# A nanobody against a bacterial nucleotidyltransferase

How does a protein grip a surface that is both acidic and greasy? Our site, on a bacterial nucleotidyltransferase, sets carboxylates beside tyrosines, isoleucines and an exposed strand. Carboxylates are costly to strip of water, nonpolar groups favor burial, and a strand offers backbone hydrogen bonds.

Here is the target: MDFERLQAVLRALEAHGVRYAIVGAVALNVHGLARFTEDLDIFVEPEQGNIARLRAALASVFDDPEIEDITAADLLGPYPAIQYVPPEGAFHLDIVTRLGEAFAFEDLQTERVPFGDITITVVTPRMLYDMKKNTVRLKDRADAELLRLRFGFEEE

And here is the starting nanobody: QVQLVETGGGLVQPGGSLRLSCTASGFTFSSYTMHWVRQAPGKGLEWLSGIAPRTGLIWYADSVKGRFTISRDNAKNTLYLQMNSLQPDDTAVYFCAKSKGSGVRDGMEYWGQGTQVTVSS

The two are predicted to dock like this:
């Protein structure tokens, strides 16, 4: 993971008022479950103004005309997951707007967490557990079990 | 004449990996979004992934996100699909497709004859 790029993107998201929450492996790392990843996974509100702010944030870090093709219409429609691959660096940004039919942005439980000299928005350990516990993927269920044990959740 | 030729299919065990290639000719490859789609036996077409002309944007279907990786080499006019963690229900004919334009929503207008992927013990 290109940590300098990760911090630059997170600063830009905060500076532009993007409504987002960190999910996935970076969220696990923030909560003390070490994972190797080259991806930053963010869950975003798929509202047109928010996606415009997301594009502005990314354009402040990367000189890439393809950023303009990140649209709310695609994210609300058949393409609820977009990966942005910047022109330089070992860094991939995964942008999601829903997790199946079970979770939308307004359903997320989040917290504000220190991250270097900024504060970022991350889904809670409980939210991560809920996202992973009932998937068909063994890796996700393993993550859910580690979260349950670390944070003392009761199985449901 | 637009031509798309898929290769790299075959028989693989569950949990295995394959890399598909699609060689394109007859159009300016670097100007168009390219897609992978598949058709399982007795089923309709399923869109899997798309990649923008300059490779900065990639779209994935939920069913393959995290397991499949689309890429392109514009110098070689070639589209790729790296498929990992294959399961029996990934068994299908896999097609690459040329979009009408540079957007993921512009629709697909040409595809090849496909390459068979079979995931079986």
């Amino acid at each position: 993971m290109d940590f300098e790029r990760l911090q630059a993107v997170l600063r830009a998201l905060e500076a532009h008022g993007v409504r987002y929450a960190i999910v996935g492996a970076v969220a696990l790392n923030v909560h003390g479950l070490a994972r190797f990843t080259e991806d930053l996974d963010i869950f975003v509100e798929p509202e047109q103004g928010n996606i415009a702010r997301l594009r502005a944030a990314l354009a402040s870090v990367f000189d890439d005309p393809e950023i303009e093709d990140i649209t709310a219409a695609d994210l609300l429609g058949p393409y609820p997951a977009i990966q942005y691959v910047p022109p330089e660096g070992a860094f991939h940004l995964d942008i999601v707007t829903r997790l199946g039919e079970a979770f939308a942005f307004e359903d997320l439980q989040t917290e504000r967490v220190p991250f270097g000299d900024i504060t970022i928005t991350v889904v809670t350990p409980r939210m991560l557990y809920d996202m992973k516990k009932n998937t068909v993927r063994l890796k996700d269920r393993a993550d859910a079990e580690l979260l349950r044990l670390r944070f003392g959740f009761e199985e449901e | 004449q637009v031509q798309l030729v898929e290769t790299g299919g075959g028989l693989v065990q569950p949990g295995g990996s394959l890399r598909l290639s699609c060689t394109a000719s007859g159009f300016t490859f670097s100007s168009y979004t390219m897609h992978w789609v598949r058709q399982a036996p007795g089923k309709g077409l399923e869109w899997l992934s798309g990649i923008a002309p300059r490779t900065g944007l990639i779209w994935y279907a939920d069913s393959v996100k995290g397991r499949f990786t689309i890429s392109r080499d514009n110098a070689k006019n070639t589209l790729y699909l790296q498929m990992n963690s294959l399961q029996p229900d990934d068994t299908a004919v896999y097609f690459c497709a040329k979009s009408k334009g540079s957007g993921v929503r512009d629709g697909m207008e040409y595809w090849g004859q496909g390459t068979q992927v079979t995931v079986s013990s």

All structures and binding changes here are computed predictions, unconfirmed by measurement. Numbering runs sequentially along each chain, without an antibody scheme.

The binder's CDR2 loop pairs with the target's backbone at Gln83 and Val85, while CDR3 reaches the target's Asp74 and Tyr79. Each round mutates the baseline, meaning the best binder design so far.

## CDR2 between helix and strand

We begin with leucine 57 to tyrosine. The leucine rests against the target's Asp69, Ile70 and Tyr84. With this mutation, the binder's predicted hold loosens. No reliable placement emerges, so we can only suspect that the ring fits poorly.

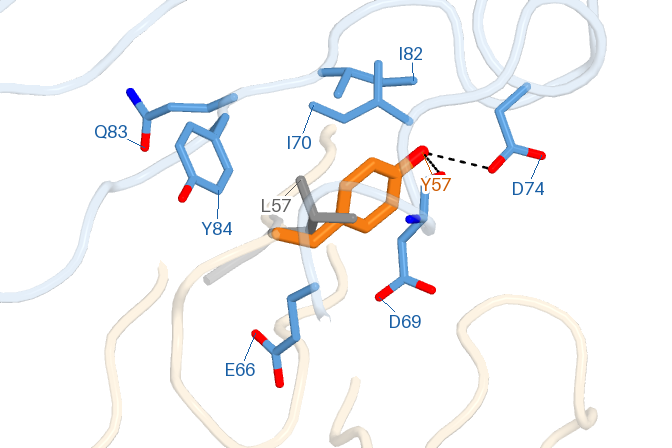
Leucine 57 to tyrosine, with the old side chain gray, the new one orange, and target residues including Asp69, Ile70 and Tyr84 blue. Dashes in these pictures mark polar contacts in a single prediction; a bond that most other predictions lack is treated as absent in the text.

Next comes glycine 56 to arginine. The glycine's backbone hydrogen-bonds to the target's Glu66 and Val85. Placed in the baseline, the mutation shifts computed binding favorably, and we carry it forward. Arg56 keeps those bonds, adds one to the backbone of target Pro86, and lies along Asp64, Glu66, Tyr84, Pro86 and Pro87. A long, positive side chain probably suits this acidic patch.

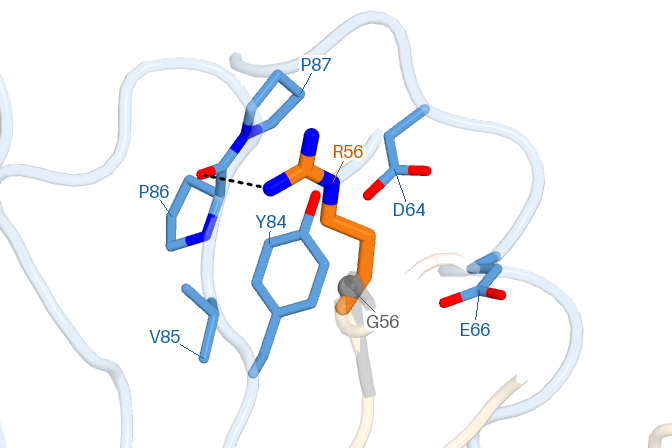
Glycine 56 to arginine, beside target Asp64, Glu66, Tyr84 and Pro86.

Now we pair arginine 54 to isoleucine with isoleucine 58 to threonine. Arg54 touches the target's Pro65 and Glu66; Ile58 pairs backbones with its Gln83. If both mutations are made, binding is expected to be poorer. Thr58 keeps the pairing, but Ile54 loses Pro65 and a backbone bond to Glu66. Either mutation could be responsible.

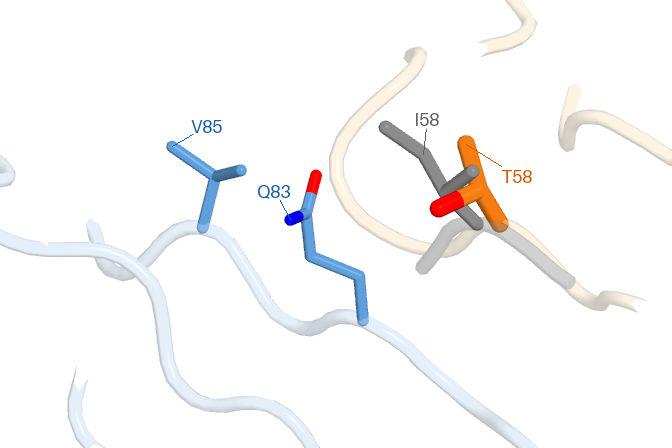
Isoleucine 58 to threonine, beside target Gln83 and Val85.

## The arginines of CDR2 and CDR3

Consider arginine 56 to valine with arginine 105 to histidine. Arg56 covers the acidic patch, and Arg105 forms a salt bridge with target Asp74. By the model's reckoning, this variant binds more weakly than the baseline. Val56 no longer reaches the target's Asp64, Pro86 or Pro87, and His105 only grazes Asp74. This round cannot separate those losses.

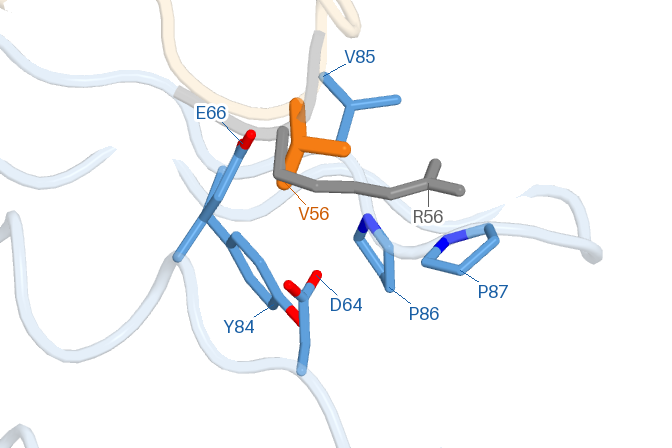
Arginine 56 to valine, beside target Asp64, Glu66 and Tyr84.

Another round combines leucine 57 to phenylalanine with arginine 105 to aspartate. Leu57 nestles among the target's Glu66, Asp69, Ile70 and Tyr84, while Arg105 pairs with Asp74. With both, the modelled grip loosens. The complex is too uncertain to read, though crowding and charge repulsion are plausible causes.

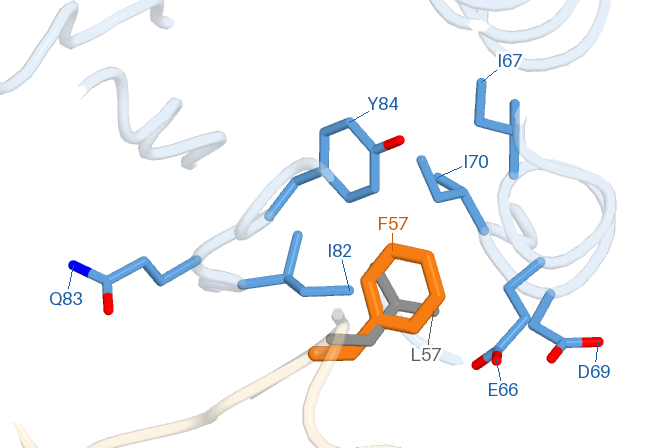
Leucine 57 to phenylalanine, beside target Asp69, Ile70 and Tyr84.

## Along the strand

Take isoleucine 58 to leucine, where the binder's backbone pairs with target Gln83. This mutation leaves predicted binding about where it was, so the baseline stands. Leu58 retains the pairing and adds side-chain contact with the target's Gln83 and Val85, apparently worth little here.

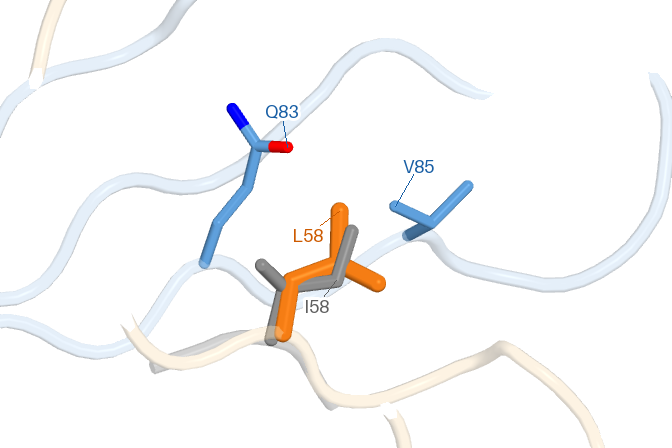
Isoleucine 58 to leucine, beside target Gln83 and Val85.

What about leucine 57 to lysine? The leucine touches the target's acidic Glu66 and Asp69 as well as Ile70 and Tyr84. If we make this swap, the prediction is poorer binding. Lys57 forms salt bridges with both acids but abandons Ile70 and Tyr84, and the binder's Arg54 loses Glu66. Charge pairing seemingly cannot repay the lost nonpolar packing.

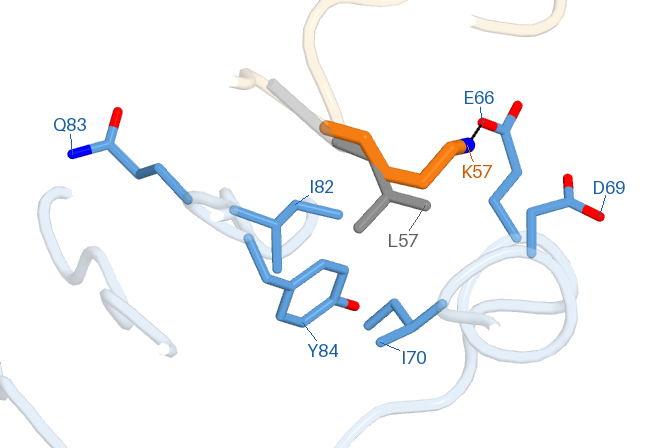
Leucine 57 to lysine, beside target Glu66, Asp69 and Ile70.

Now arginine 56 to phenylalanine accompanies leucine 57 to lysine. Between them, the original residues cover the target's Asp64, Glu66, Ile70 and Tyr84. The model rates this variant a far weaker binder than the baseline. It finds no dependable arrangement, so contacts cannot explain the size of the drop.

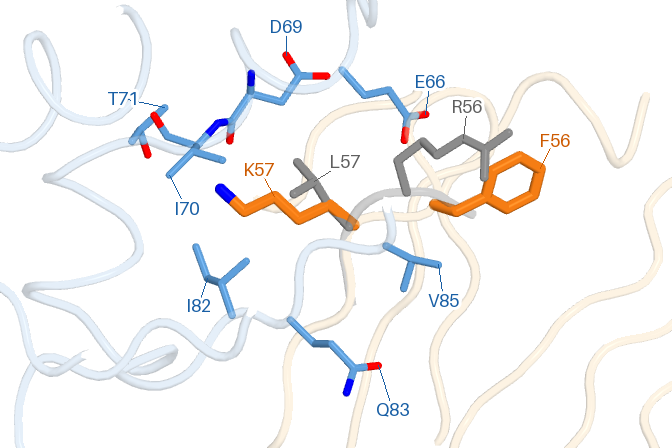
Arginine 56 to phenylalanine and leucine 57 to lysine, laid onto the earlier design's pose near target Glu66, Asp69 and Val85.

Then we have leucine 57 to phenylalanine alone, in the niche formed by target Glu66, Asp69, Ile70 and Tyr84. With this mutation, the computed hold slackens. Phe57 touches the same residues, but the binder's Arg54 and Arg56 lose backbone bonds to Glu66, and its Tyr60 loses one to target Ala81. The ring may be nudging the loop out of position.

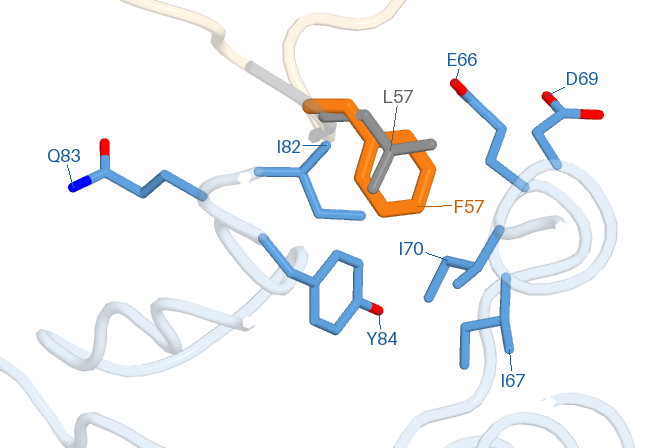
Leucine 57 to phenylalanine, beside target Glu66, Ile70 and Tyr84.

We turn to arginine 56 to lysine with tryptophan 59 to phenylalanine. Arg56 spans the acidic patch, and Trp59 leans on the target's Tyr79 and Ile82. Together they shift predicted binding unfavorably. Lys56 loses target Asp64 and Pro86, while Phe59 keeps both partners with a smaller ring. Either change might matter.

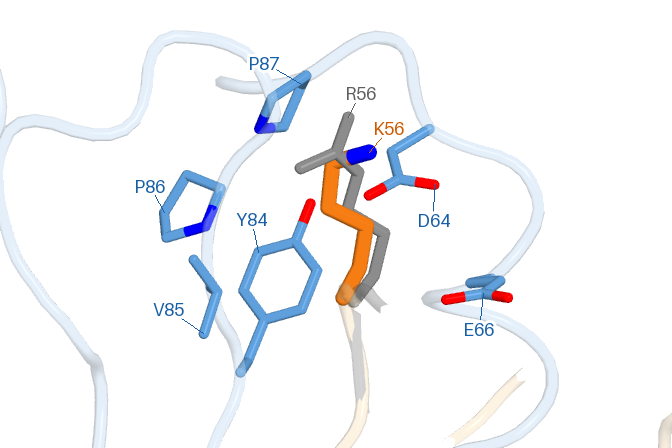
Arginine 56 to lysine, beside target Asp64, Glu66 and Pro86.

## The CDR2 turn

Next is threonine 55 to glycine. The threonine only brushes the target's Glu66 and Val85. If it is replaced, binding is expected to be better, and this becomes the baseline. Gly55 makes equally little contact, but the binder's Arg56 gains a salt bridge to target Asp64, while its Tyr60 loses the bond to Ala81. Perhaps glycine lets the turn settle more comfortably.

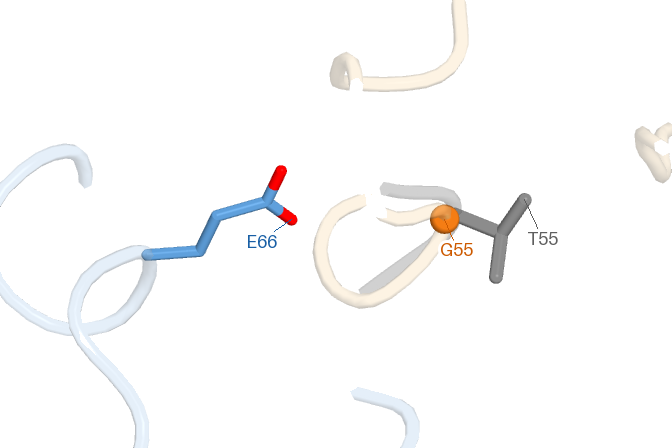
Threonine 55 to glycine, beside target Glu66.

Next door we try arginine 56 to isoleucine, replacing a residue that touches target Asp64, Glu66, Tyr84 and Pro87. By the model's estimate, this is a weaker binder than the baseline. Ile56 lacks the salt bridge and loses Glu66, although the binder's Arg54 now pairs with Asp64. Nonpolar packing alone seems an incomplete substitute for arginine.

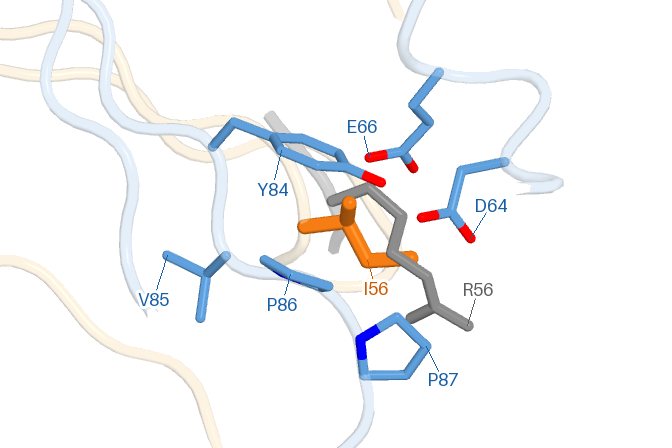
Arginine 56 to isoleucine, beside target Asp64, Glu66 and Pro87.

## CDR3 and its CDR2 neighbors

Here is arginine 105 to histidine by itself. The arginine bridges to target Asp74 and touches Tyr79. With histidine, the predicted hold is essentially unchanged, and the baseline keeps arginine. His105 hydrogen-bonds to Asp74 and contacts the target's Pro78 and Tyr79, which may offset the missing salt bridge.

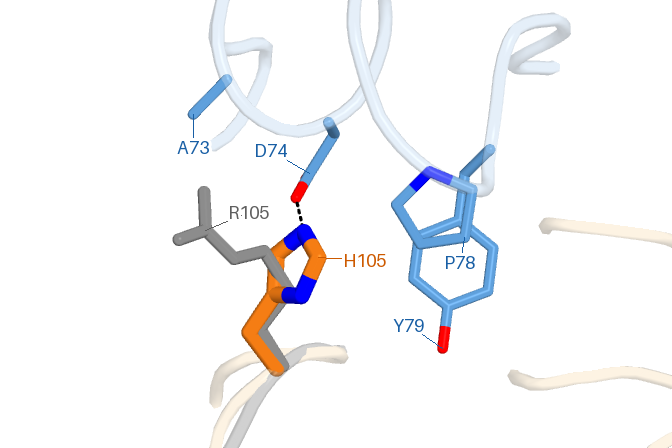
Arginine 105 to histidine, beside target Asp74, Pro78 and Tyr79.

Now we combine isoleucine 58 to leucine with valine 104 to isoleucine. Ile58 pairs with target Gln83; Val104 meets Tyr79 through packing and a backbone bond. Placed in the baseline, the pair improves modelled binding greatly, and both are kept. Leu58 adds packing against the target's Gln83 and Val85. Ile104 loses the backbone bond but touches Asp74 as well as Tyr79. Since Leu58 was neutral in an earlier baseline, Ile104 or the combination probably matters, but Ile104 is never tested alone.

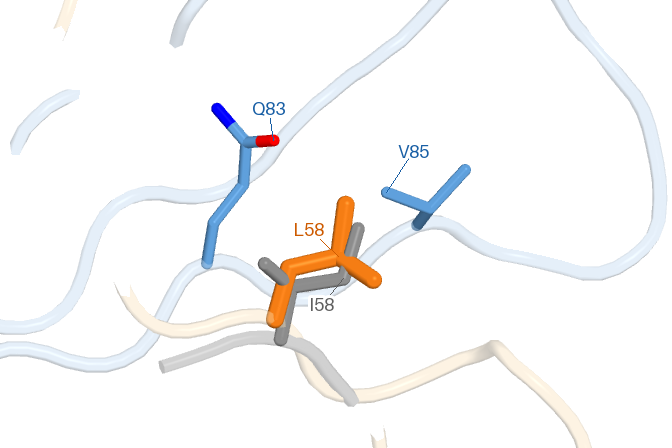
Isoleucine 58 to leucine, near target Gln83 and Val85.

Glutamate 109 to aspartate shortens a binder residue with no persistent target contact. If it is made, predicted binding is comparable, and the baseline stays. Asp109 also finds no steady partner, which likely explains the indifference.

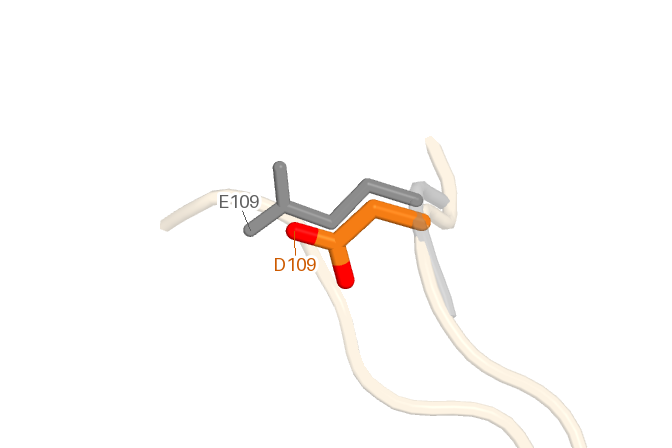
Glutamate 109 to aspartate, with no target residue near enough to draw.

Consider arginine 56 to leucine with arginine 105 to isoleucine. Arg56 lies across the acidic patch, and Arg105 meets the target's Ala73, Asp74 and Tyr79. The model judges this variant a weaker binder than the baseline. Leu56 preserves its predecessor's contacts, whereas Ile105 retains only Tyr79. Removing positive charge near acids may hurt, but we cannot apportion the effect.

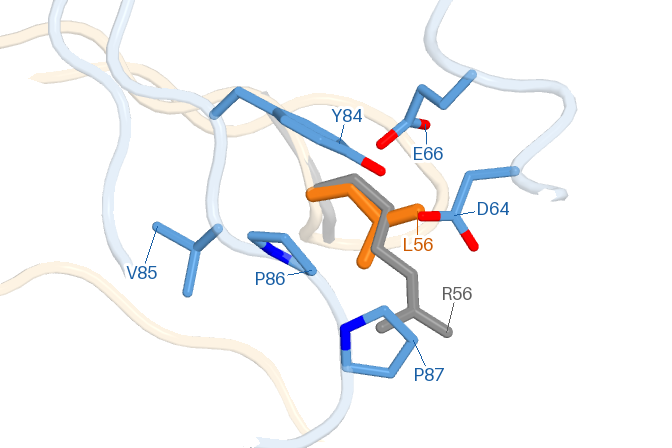
Arginine 56 to leucine, beside target Asp64, Glu66 and Tyr84.

## The whole interface

The best design carries Gly55, Arg56, Leu58 and Ile104, and is predicted to bind far better than the start, with a confidently modelled interface.

Its sequence is: QVQLVETGGGLVQPGGSLRLSCTASGFTFSSYTMHWVRQAPGKGLEWLSGIAPRGRLLWYADSVKGRFTISRDNAKNTLYLQMNSLQPDDTAVYFCAKSKGSGIRDGMEYWGQGTQVTVSS

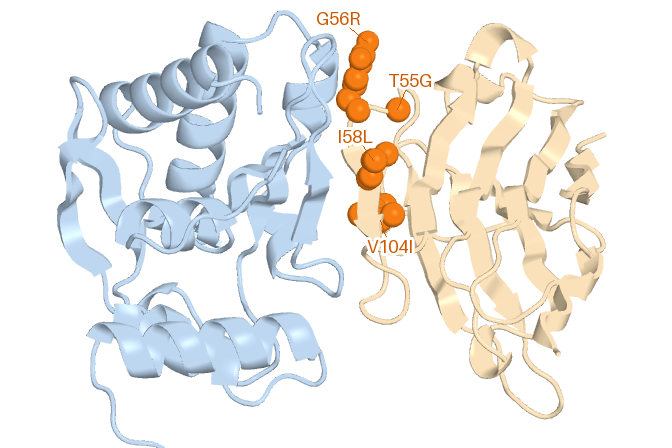
The whole complex, target pale blue and binder pale orange, with side chains that differ from the start as orange spheres.

So what does this target want? The predictions favor a CDR2 whose backbone at positions 56 and 58 pairs with the target's Val85 and Gln83. They favor glycine at 55, arginine at 56 across the acidic patch, and leucine at 57 against target Ile70 and Tyr84. The binder's Arg54 and Trp59 look worth keeping, though each is changed only alongside another mutation.

Around the target's Asp74 and Tyr79, they favor isoleucine at binder position 104, together with leucine at 58, and a residue at 105 that can bond to Asp74, either arginine or histidine. They argue against aromatic rings or lysine at 57, and against trading Arg56 for a nonpolar side chain.